A surface that mixes acidic side chains with exposed hydrophobic ones poses a chemical problem: a binder has to cover the greasy parts without leaving the nearby charges stripped of water and unpaired. This largely helical site on a bacterial DUF4298 domain-containing protein is such a surface, and the binder here is a nanobody.

Target sequence: MKVLDKLKLLKEAYSDEVELDRVLGKLLDIVLSQYRLRLERYNEELQKFEARYGMKSDEFYRRFEAGELGDAMDFFEWAGLYELRLDILEKIHRLESAS

Starting nanobody: QVQLVESGGGLVQAGGSLRLSCAASGLDVSRFRFAWFRRAPGKEREFVAAILGRSRRPYYADSVKGRFTISRDHAKNTVSLQMNSLRPEDTAVYYCAAAEYISLSELLQDEYFDYWGQGTRVTVSA

All structures and binding effects here are computed, and would take experiments to confirm. Residues are numbered sequentially along each chain, without an antibody numbering scheme.

At the start, the nanobody's CDR2 loop hydrogen-bonds to target Glu65 and Glu83, while CDR2 and CDR3 together cover target Met73 and Phe76. CDR1 reaches target Leu84 and Glu90. Each candidate is built from, and compared with, the best design so far, called the reference. Changes always refer to the nanobody.

## Candidate 1: positions 31, 54 and 105

With p.Arg31Tyr, p.Arg54Lys and p.Ser105Arg, the nanobody is predicted to bind worse. In the reference, binder Arg31 pairs with target Glu90, and binder Arg54 with target Asp87 and Glu90. Tyrosine has no charge and lysine offers fewer hydrogen bonds than arginine, so those pairings may suffer. The candidate has no reliable modelled pose in which to check this.

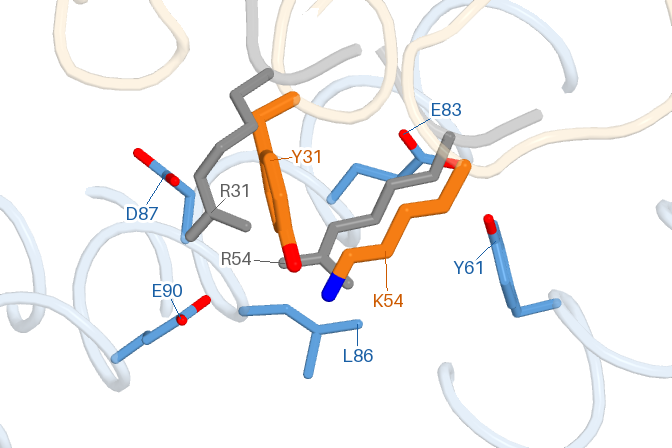
The changes p.Arg54Lys and p.Arg31Tyr near target Glu83, Asp87 and Glu90, with old side chains in gray, new ones in orange and target residues in blue. In every panel, a dashed line is a polar contact in that particular model; the text goes by what most predictions agree on, which may be fewer bonds.

## Candidate 2: positions 57 and 104

Combining p.Arg57Glu and p.Leu104Phe leaves predicted binding about the same. Binder Glu57 still rests against target Phe64 but lacks arginine's hydrogen bond to its backbone. Binder Phe104 adds contact with target Met73. Elsewhere, binder Ser105 gains a backbone hydrogen bond to target Glu77, while binder Leu52 leaves target Phe76. Gains and losses may cancel, and the reference stands.

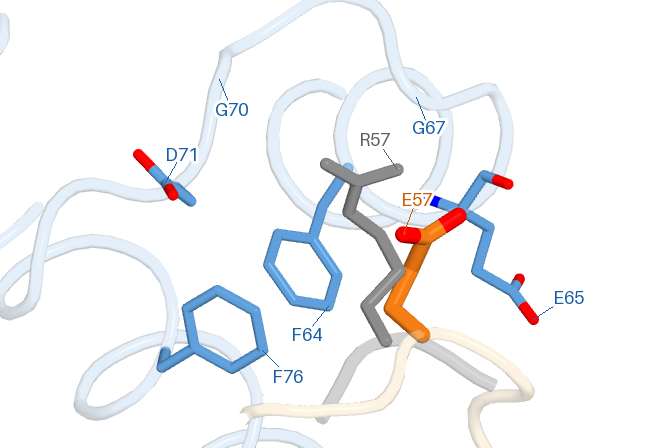
The change p.Arg57Glu beside target Phe64, Glu65 and Asp71.

## Candidate 3: positions 54 and 55

The candidate carrying p.Arg54Ser and p.Ser55Ala is predicted to bind worse. Serine cannot reproduce the salt bridges of binder Arg54, and alanine lacks the hydroxyl with which binder Ser55 bonds to target Glu65. Either loss could matter, though the new complex is too uncertain to inspect.

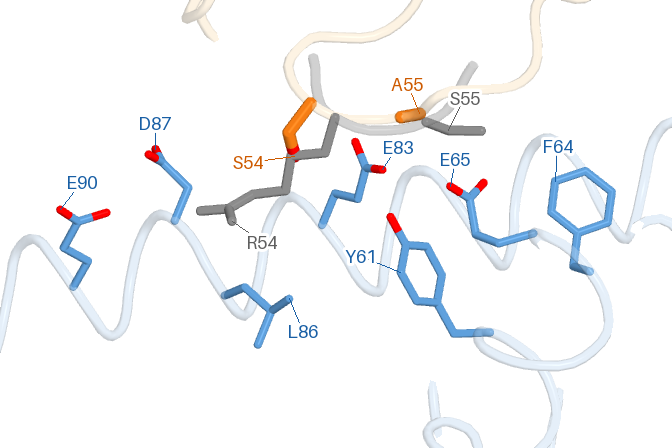
The changes p.Arg54Ser and p.Ser55Ala with target Glu65, Glu83, Asp87 and Glu90.

## Candidate 4: positions 50, 55 and 104

Worse binding is predicted for p.Ala50Leu, p.Ser55Lys and p.Leu104Arg. Binder Ala50 and Leu104 both lie against target Phe76 in the reference, where extra bulk or charge may fit poorly. Lysine could in principle pair with target Glu65, but may be too long for serine's place. No dependable pose separates these possibilities.

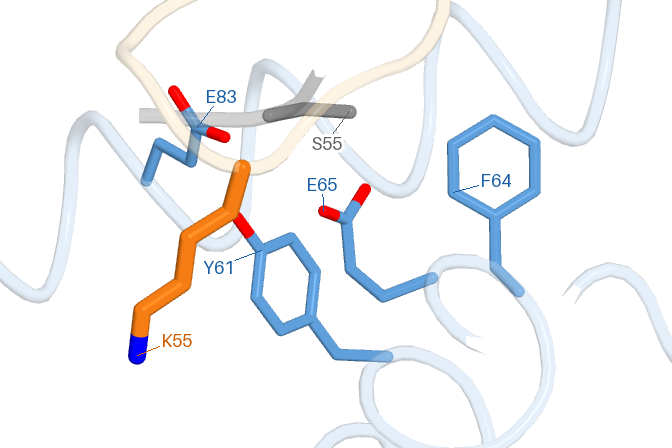
The change p.Ser55Lys, laid onto the reference pose, near target Tyr61, Glu65 and Glu83.

## Candidate 5: positions 54 and 56

After p.Arg54Ser and p.Arg56Asn, the design is predicted to bind worse, and its placement is unclear. Binder Arg56 bonds to target Glu65 through its backbone, which asparagine could also do. Losing the salt bridges of binder Arg54 therefore seems the likelier cause.

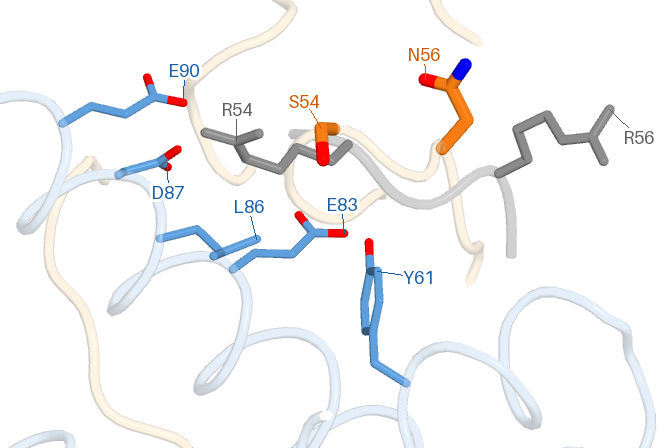
The changes p.Arg54Ser and p.Arg56Asn, laid onto the reference pose, with target Glu83, Asp87 and Glu90.

## Candidate 6: positions 33 and 101

Together, p.Arg33Thr and p.Tyr101Ala give a nanobody predicted to bind worse. In the reference, binder Arg33 touches target Leu84 and binder Tyr101 touches target Arg38. The shorter replacements may reach neither, although there is no trustworthy pose to show it. The starting design remains the reference.

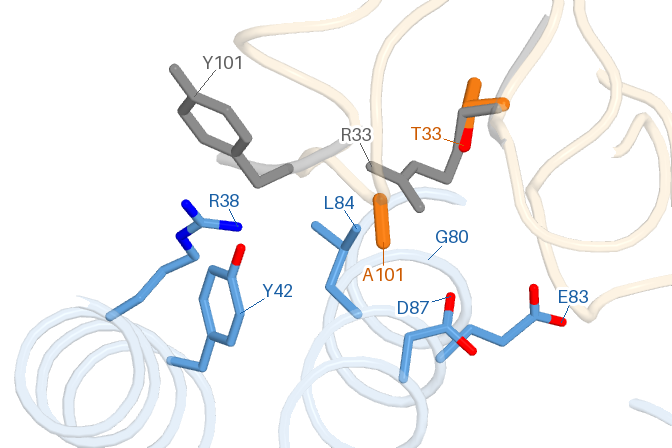
The changes p.Tyr101Ala and p.Arg33Thr, laid onto the reference pose, near target Arg38, Leu84 and Asp87.

## Candidate 7: positions 53 and 101

With p.Gly53Arg and p.Tyr101Val, the nanobody is predicted to bind far better. Binder Arg53 keeps glycine's backbone hydrogen bond to target Glu83, and its side chain now lies against target Asp87 and forms a salt bridge with it. Binder Val101 gives up target Arg38 and only grazes target Leu84.

Salt bridges from binder Arg31 to target Glu90 and binder Glu100 to target Lys91 also disappear. The new arginine is a plausible source of the gain, but neither change is tested alone. Both carry forward.

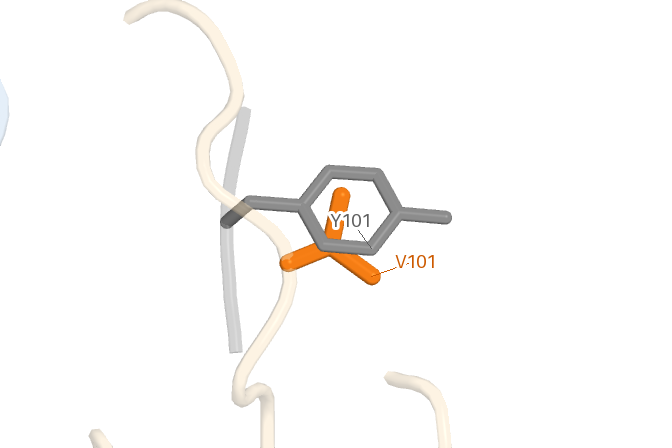
The change p.Tyr101Val, with the old binder laid onto the new pose and no target residue close enough to draw.

## Candidate 8: positions 52, 55 and 57

The set p.Leu52Tyr, p.Ser55Gly and p.Arg57Tyr is predicted to bind far worse than the new reference. Binder Leu52 fits against target Phe76, Ala79, Gly80 and Glu83, a close approach to the helix that may leave no room for tyrosine. The other changes remove side chains that hydrogen-bond to target Glu65 and the Phe64 backbone. Without a credible pose, these explanations remain inferences.

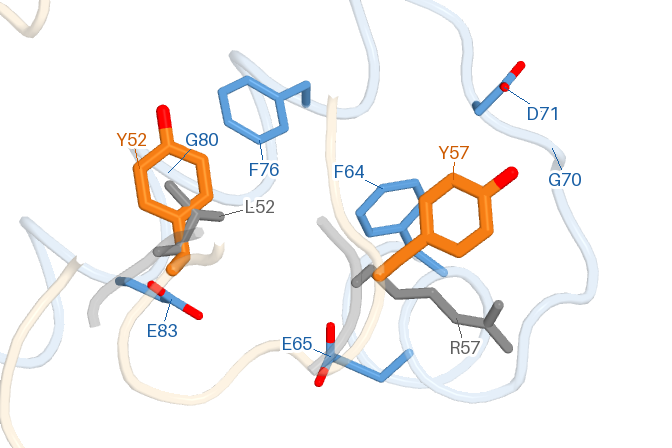
The changes p.Arg57Tyr and p.Leu52Tyr among target Phe64, Phe76, Gly80 and Glu83.

## Candidate 9: positions 55, 58 and 59

For p.Ser55Phe, p.Pro58Gly and p.Tyr59Phe, predicted binding is far worse, with no settled docking arrangement. Phenylalanine puts a large nonpolar ring where binder Ser55 bonds to target Glu65, and glycine may loosen the loop. Binder position 59 keeps a ring for target Met73 and Phe76, making it a less obvious suspect.

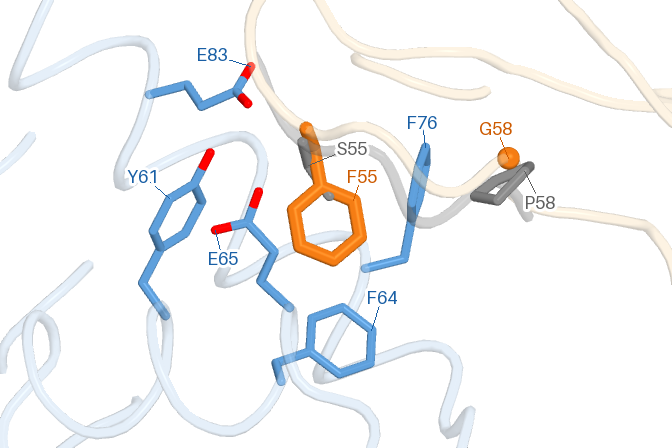
The changes p.Ser55Phe and p.Pro58Gly near target Tyr61, Glu65 and Phe76.

## Candidate 10: positions 102 and 104

The pair p.Ile102Leu and p.Leu104Phe is predicted to bind better, and the pose shifts. Binder Leu104 sits against target Tyr42 in the current reference, whereas Phe104 covers target Met73, Phe76 and Glu77, a largely hydrophobic patch suited to a ring. Binder position 102 trades packing against target Lys91 for a faint touch on Leu84.

Binder Arg33 and Arg53 gain salt bridges to target Asp87 and Glu90 respectively, and binder Arg57 bonds to the backbone of target Gly70. Binder Ala50 and Leu52 lose target Phe76. Since Phe104 also appears in the neutral candidate 2, the benefit may depend on this wider rearrangement. Both changes join the reference.

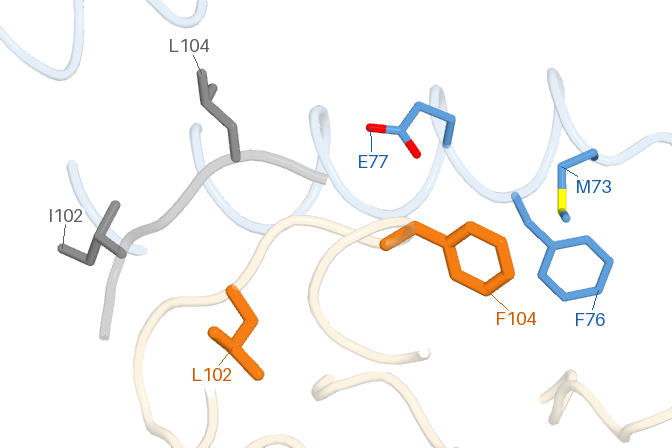
The changes p.Leu104Phe and p.Ile102Leu, with the old binder laid onto the new pose, beside target Met73, Phe76 and Glu77.

## Candidate 11: positions 101, 103 and 104

Better binding is predicted for p.Val101Leu, p.Ser103Thr and p.Phe104Met. Where valine only skims the surface, binder Leu101 reaches target Arg38, Leu84 and Lys91. Arginine and lysine have long hydrocarbon stems, so a nonpolar neighbour can suit them. Binder Thr103, with its extra methyl group, also settles against target Leu84.

Binder Met104 retains target Met73 and Phe76, binder Glu100 gains packing with target Lys91, and binder Ser105 adds a hydrogen bond to target Glu77. A closer CDR3 fit probably explains the gain, and all three changes are kept.

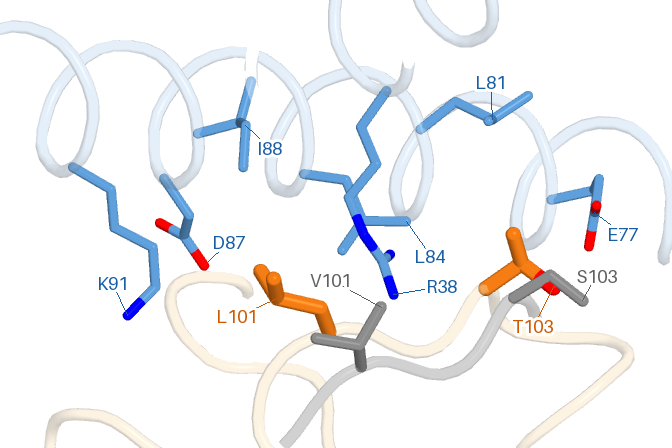
The changes p.Val101Leu and p.Ser103Thr with target Arg38, Glu77, Leu84 and Lys91.

## Candidate 12: positions 54, 57 and 59

A candidate with p.Arg54Trp, p.Arg57Thr and p.Tyr59Met is predicted to bind worse. Packing largely survives, but binder positions 54 and 57 lose their salt bridges to target Asp87 and Asp71 respectively. New contacts, including a hydrogen bond from binder Thr57 to target Glu65 and a salt bridge from binder Lys65 to target Asp71, apparently do not compensate.

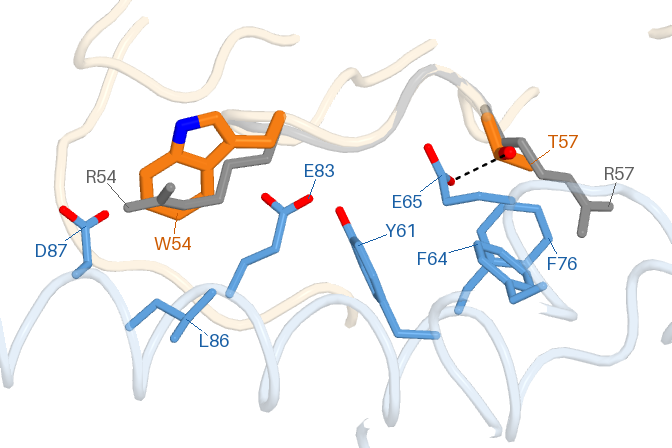
The changes p.Arg54Trp and p.Arg57Thr near target Phe64, Glu65, Leu86 and Asp87.

## Candidate 13: positions 54 and 55

Introducing p.Arg54Glu and p.Ser55Gly makes predicted binding worse. Both positions keep their backbone hydrogen bonds to target Glu83. However, binder Glu54 loses target Leu86 and Asp87 and brings negative charge to an acidic patch, while binder Gly55 loses the bonds to target Tyr61 and Glu65. Backbone anchoring seems to be only part of what this loop provides.

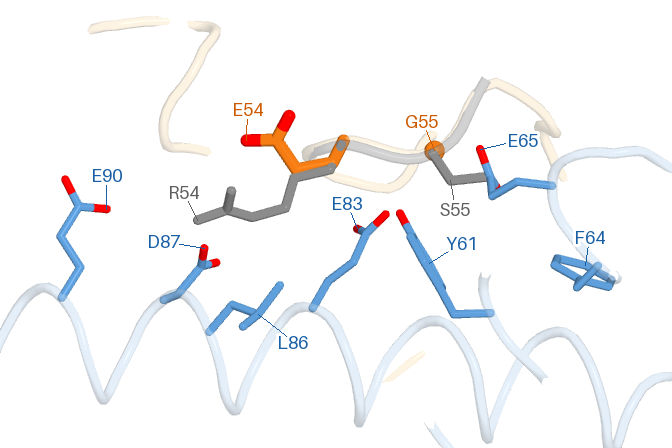
The changes p.Arg54Glu and p.Ser55Gly beside target Tyr61, Glu65, Glu83 and Asp87.

## Candidate 14: positions 33 and 101

With p.Arg33Asn and p.Leu101Glu, the design is predicted to bind worse. Binder Glu101 forms salt bridges with target Arg38 and Lys91, but leucine's packing goes, as does the pairing of binder Glu100 with that same lysine. Binder Asn33 holds neither target Leu84 nor Asp87. The new charge pairs seem to be worth less than what is lost.

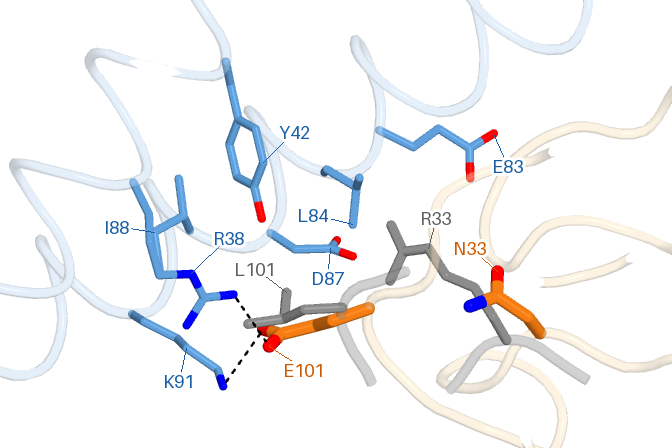
The changes p.Leu101Glu and p.Arg33Asn among target Arg38, Leu84, Asp87 and Lys91.

## Candidate 15: positions 31 and 101

The combination of p.Arg31His and p.Leu101Ile is predicted to bind worse. Binder Arg31 pairs with target Glu90 in this reference, and histidine makes no lasting contact. Binder Ile101 only brushes the target, and binder Thr103 loses its packing with target Leu84. Isoleucine, like valine, branches next to the backbone, which may be a poorer shape for this spot.

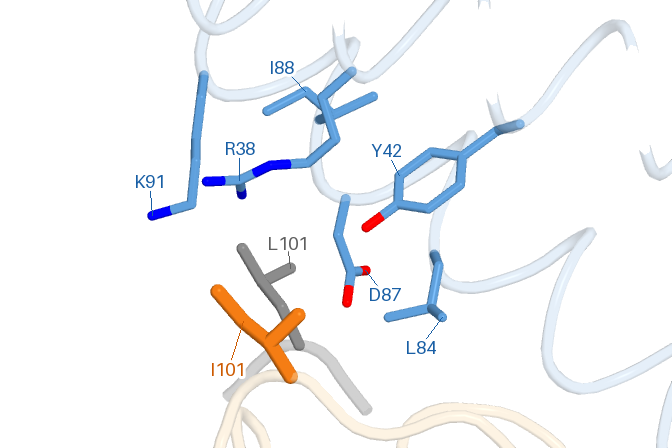
The change p.Leu101Ile near target Arg38, Tyr42, Leu84 and Lys91.

## Candidate 16: positions 58, 101 and 104

Predicted binding worsens with p.Pro58Ala, p.Leu101Tyr and p.Met104Phe. Binder Tyr101 hydrogen-bonds to target Lys91 but leaves Arg38, and binder Glu100 loses its hold on that lysine. Binder Phe104 trades target Met73 for Glu77, to which binder Ser105 loses a hydrogen bond. Position 58 hardly contacts the target either way, so disturbed CDR3 contacts are a plausible cause.

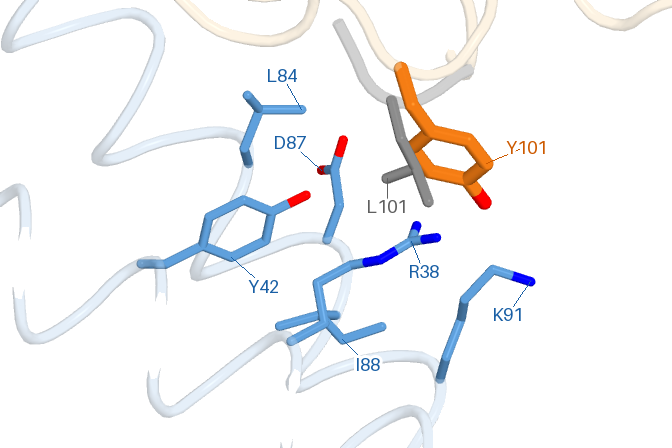
The change p.Leu101Tyr with target Arg38, Leu84 and Lys91.

## Candidate 17: positions 33, 55 and 103

Carrying p.Arg33Phe, p.Ser55Tyr and p.Thr103Tyr, the nanobody is predicted to bind far worse and cannot be placed reliably. Phenylalanine cannot replace the salt bridge from binder Arg33 to target Asp87. The two tyrosines may also crowd the places where small binder residues meet target Glu65 and Leu84.

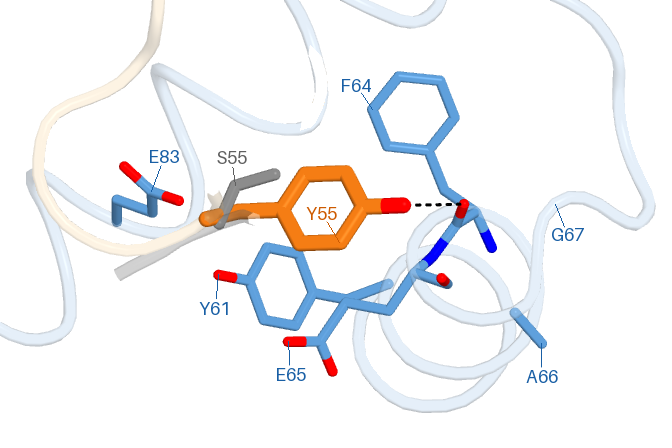
The change p.Ser55Tyr beside target Tyr61, Phe64, Glu65 and Glu83.

## Candidate 18: positions 56 and 59

The changes p.Arg56Pro and p.Tyr59Phe leave predicted binding essentially level. Binder Phe59 still covers target Met73 and Phe76, suggesting that the hydroxyl is dispensable. Backbone bonds from binder positions 56 and 55 to target Glu65 and Tyr61 are lost, perhaps offset by a salt bridge from binder Lys65 to target Asp71. Neither change is kept.

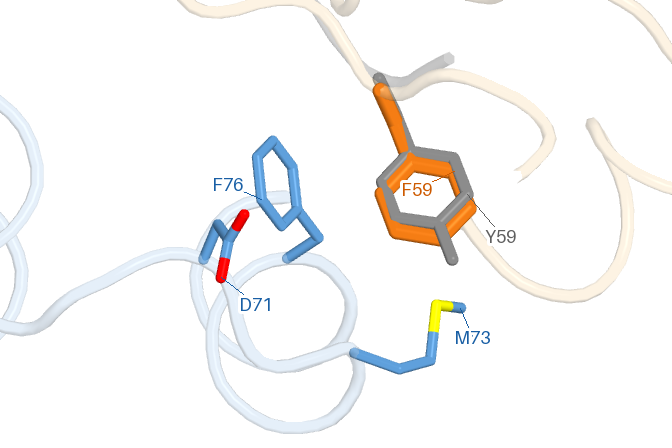
The change p.Tyr59Phe near target Asp71, Met73 and Phe76.

## Candidate 19: positions 33 and 101

The design with p.Arg33Gln and p.Leu101Tyr is predicted to bind worse. Binder Tyr101 keeps leucine's packing partners and adds a hydrogen bond to target Lys91. As in candidate 16, though, binder Glu100 loses that lysine, hinting at competition. Binder Gln33 cannot form the salt bridge to target Asp87, and binder Arg31 loses its own to target Glu90.

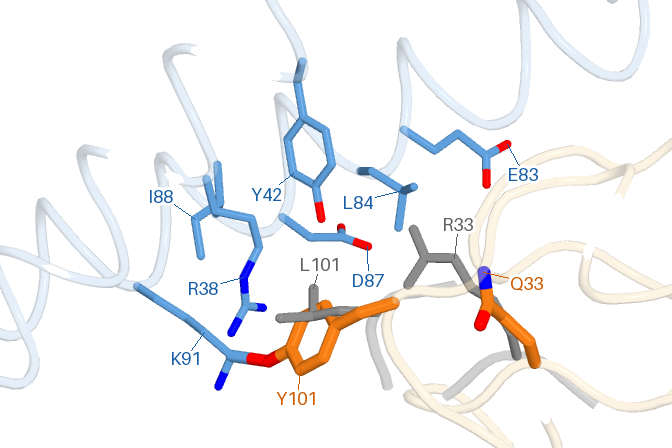
The changes p.Leu101Tyr and p.Arg33Gln among target Arg38, Leu84, Asp87 and Lys91.

## What the predictions favor

The best design overall is candidate 11, which is predicted to bind far better than the start and has a confidently modelled interface. It carries p.Gly53Arg, p.Tyr101Leu, p.Ile102Leu, p.Ser103Thr and p.Leu104Met.

Final nanobody: QVQLVESGGGLVQAGGSLRLSCAASGLDVSRFRFAWFRRAPGKEREFVAAILRRSRRPYYADSVKGRFTISRDHAKNTVSLQMNSLRPEDTAVYYCAAAELLTMSELLQDEYFDYWGQGTRVTVSA

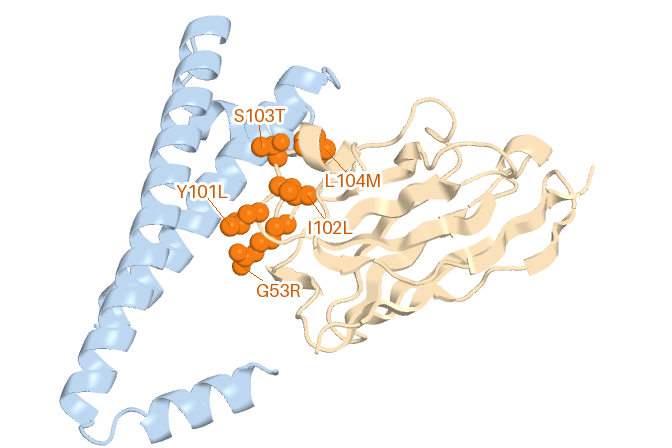
The whole final complex, with the target in pale blue, the binder in pale orange and side chains that differ from the start as orange spheres.

Every candidate combines changes, so preferences at single positions are inferences. On the acidic surface, the predictions favor arginines at binder positions 31, 33, 53 and 54, facing target Asp87 and Glu90, while the CDR2 backbone bonds to target Glu83. Binder Arg57 reaches target Asp71, though one candidate replaces it without a net penalty. Position 55 appears to want a small hydrogen-bonding side chain for target Glu65: every candidate that replaces this serine fares worse.

For packing, the predictions favor leucine at binder position 52 against target Ala79 and Gly80. Target Met73 and Phe76 suit an aromatic ring at binder position 59 and hydrophobic residues at 104 and 108. Around target Leu84, the favored pair is binder Leu101 and Thr103, which leaves binder Glu100 free to pair with target Lys91.

The predictions argue against removing positive charge opposite target Asp87 and Glu90, adding bulk at binder position 55, and making a new polar contact at binder position 101 at the expense of existing packing or a neighbour's salt bridge.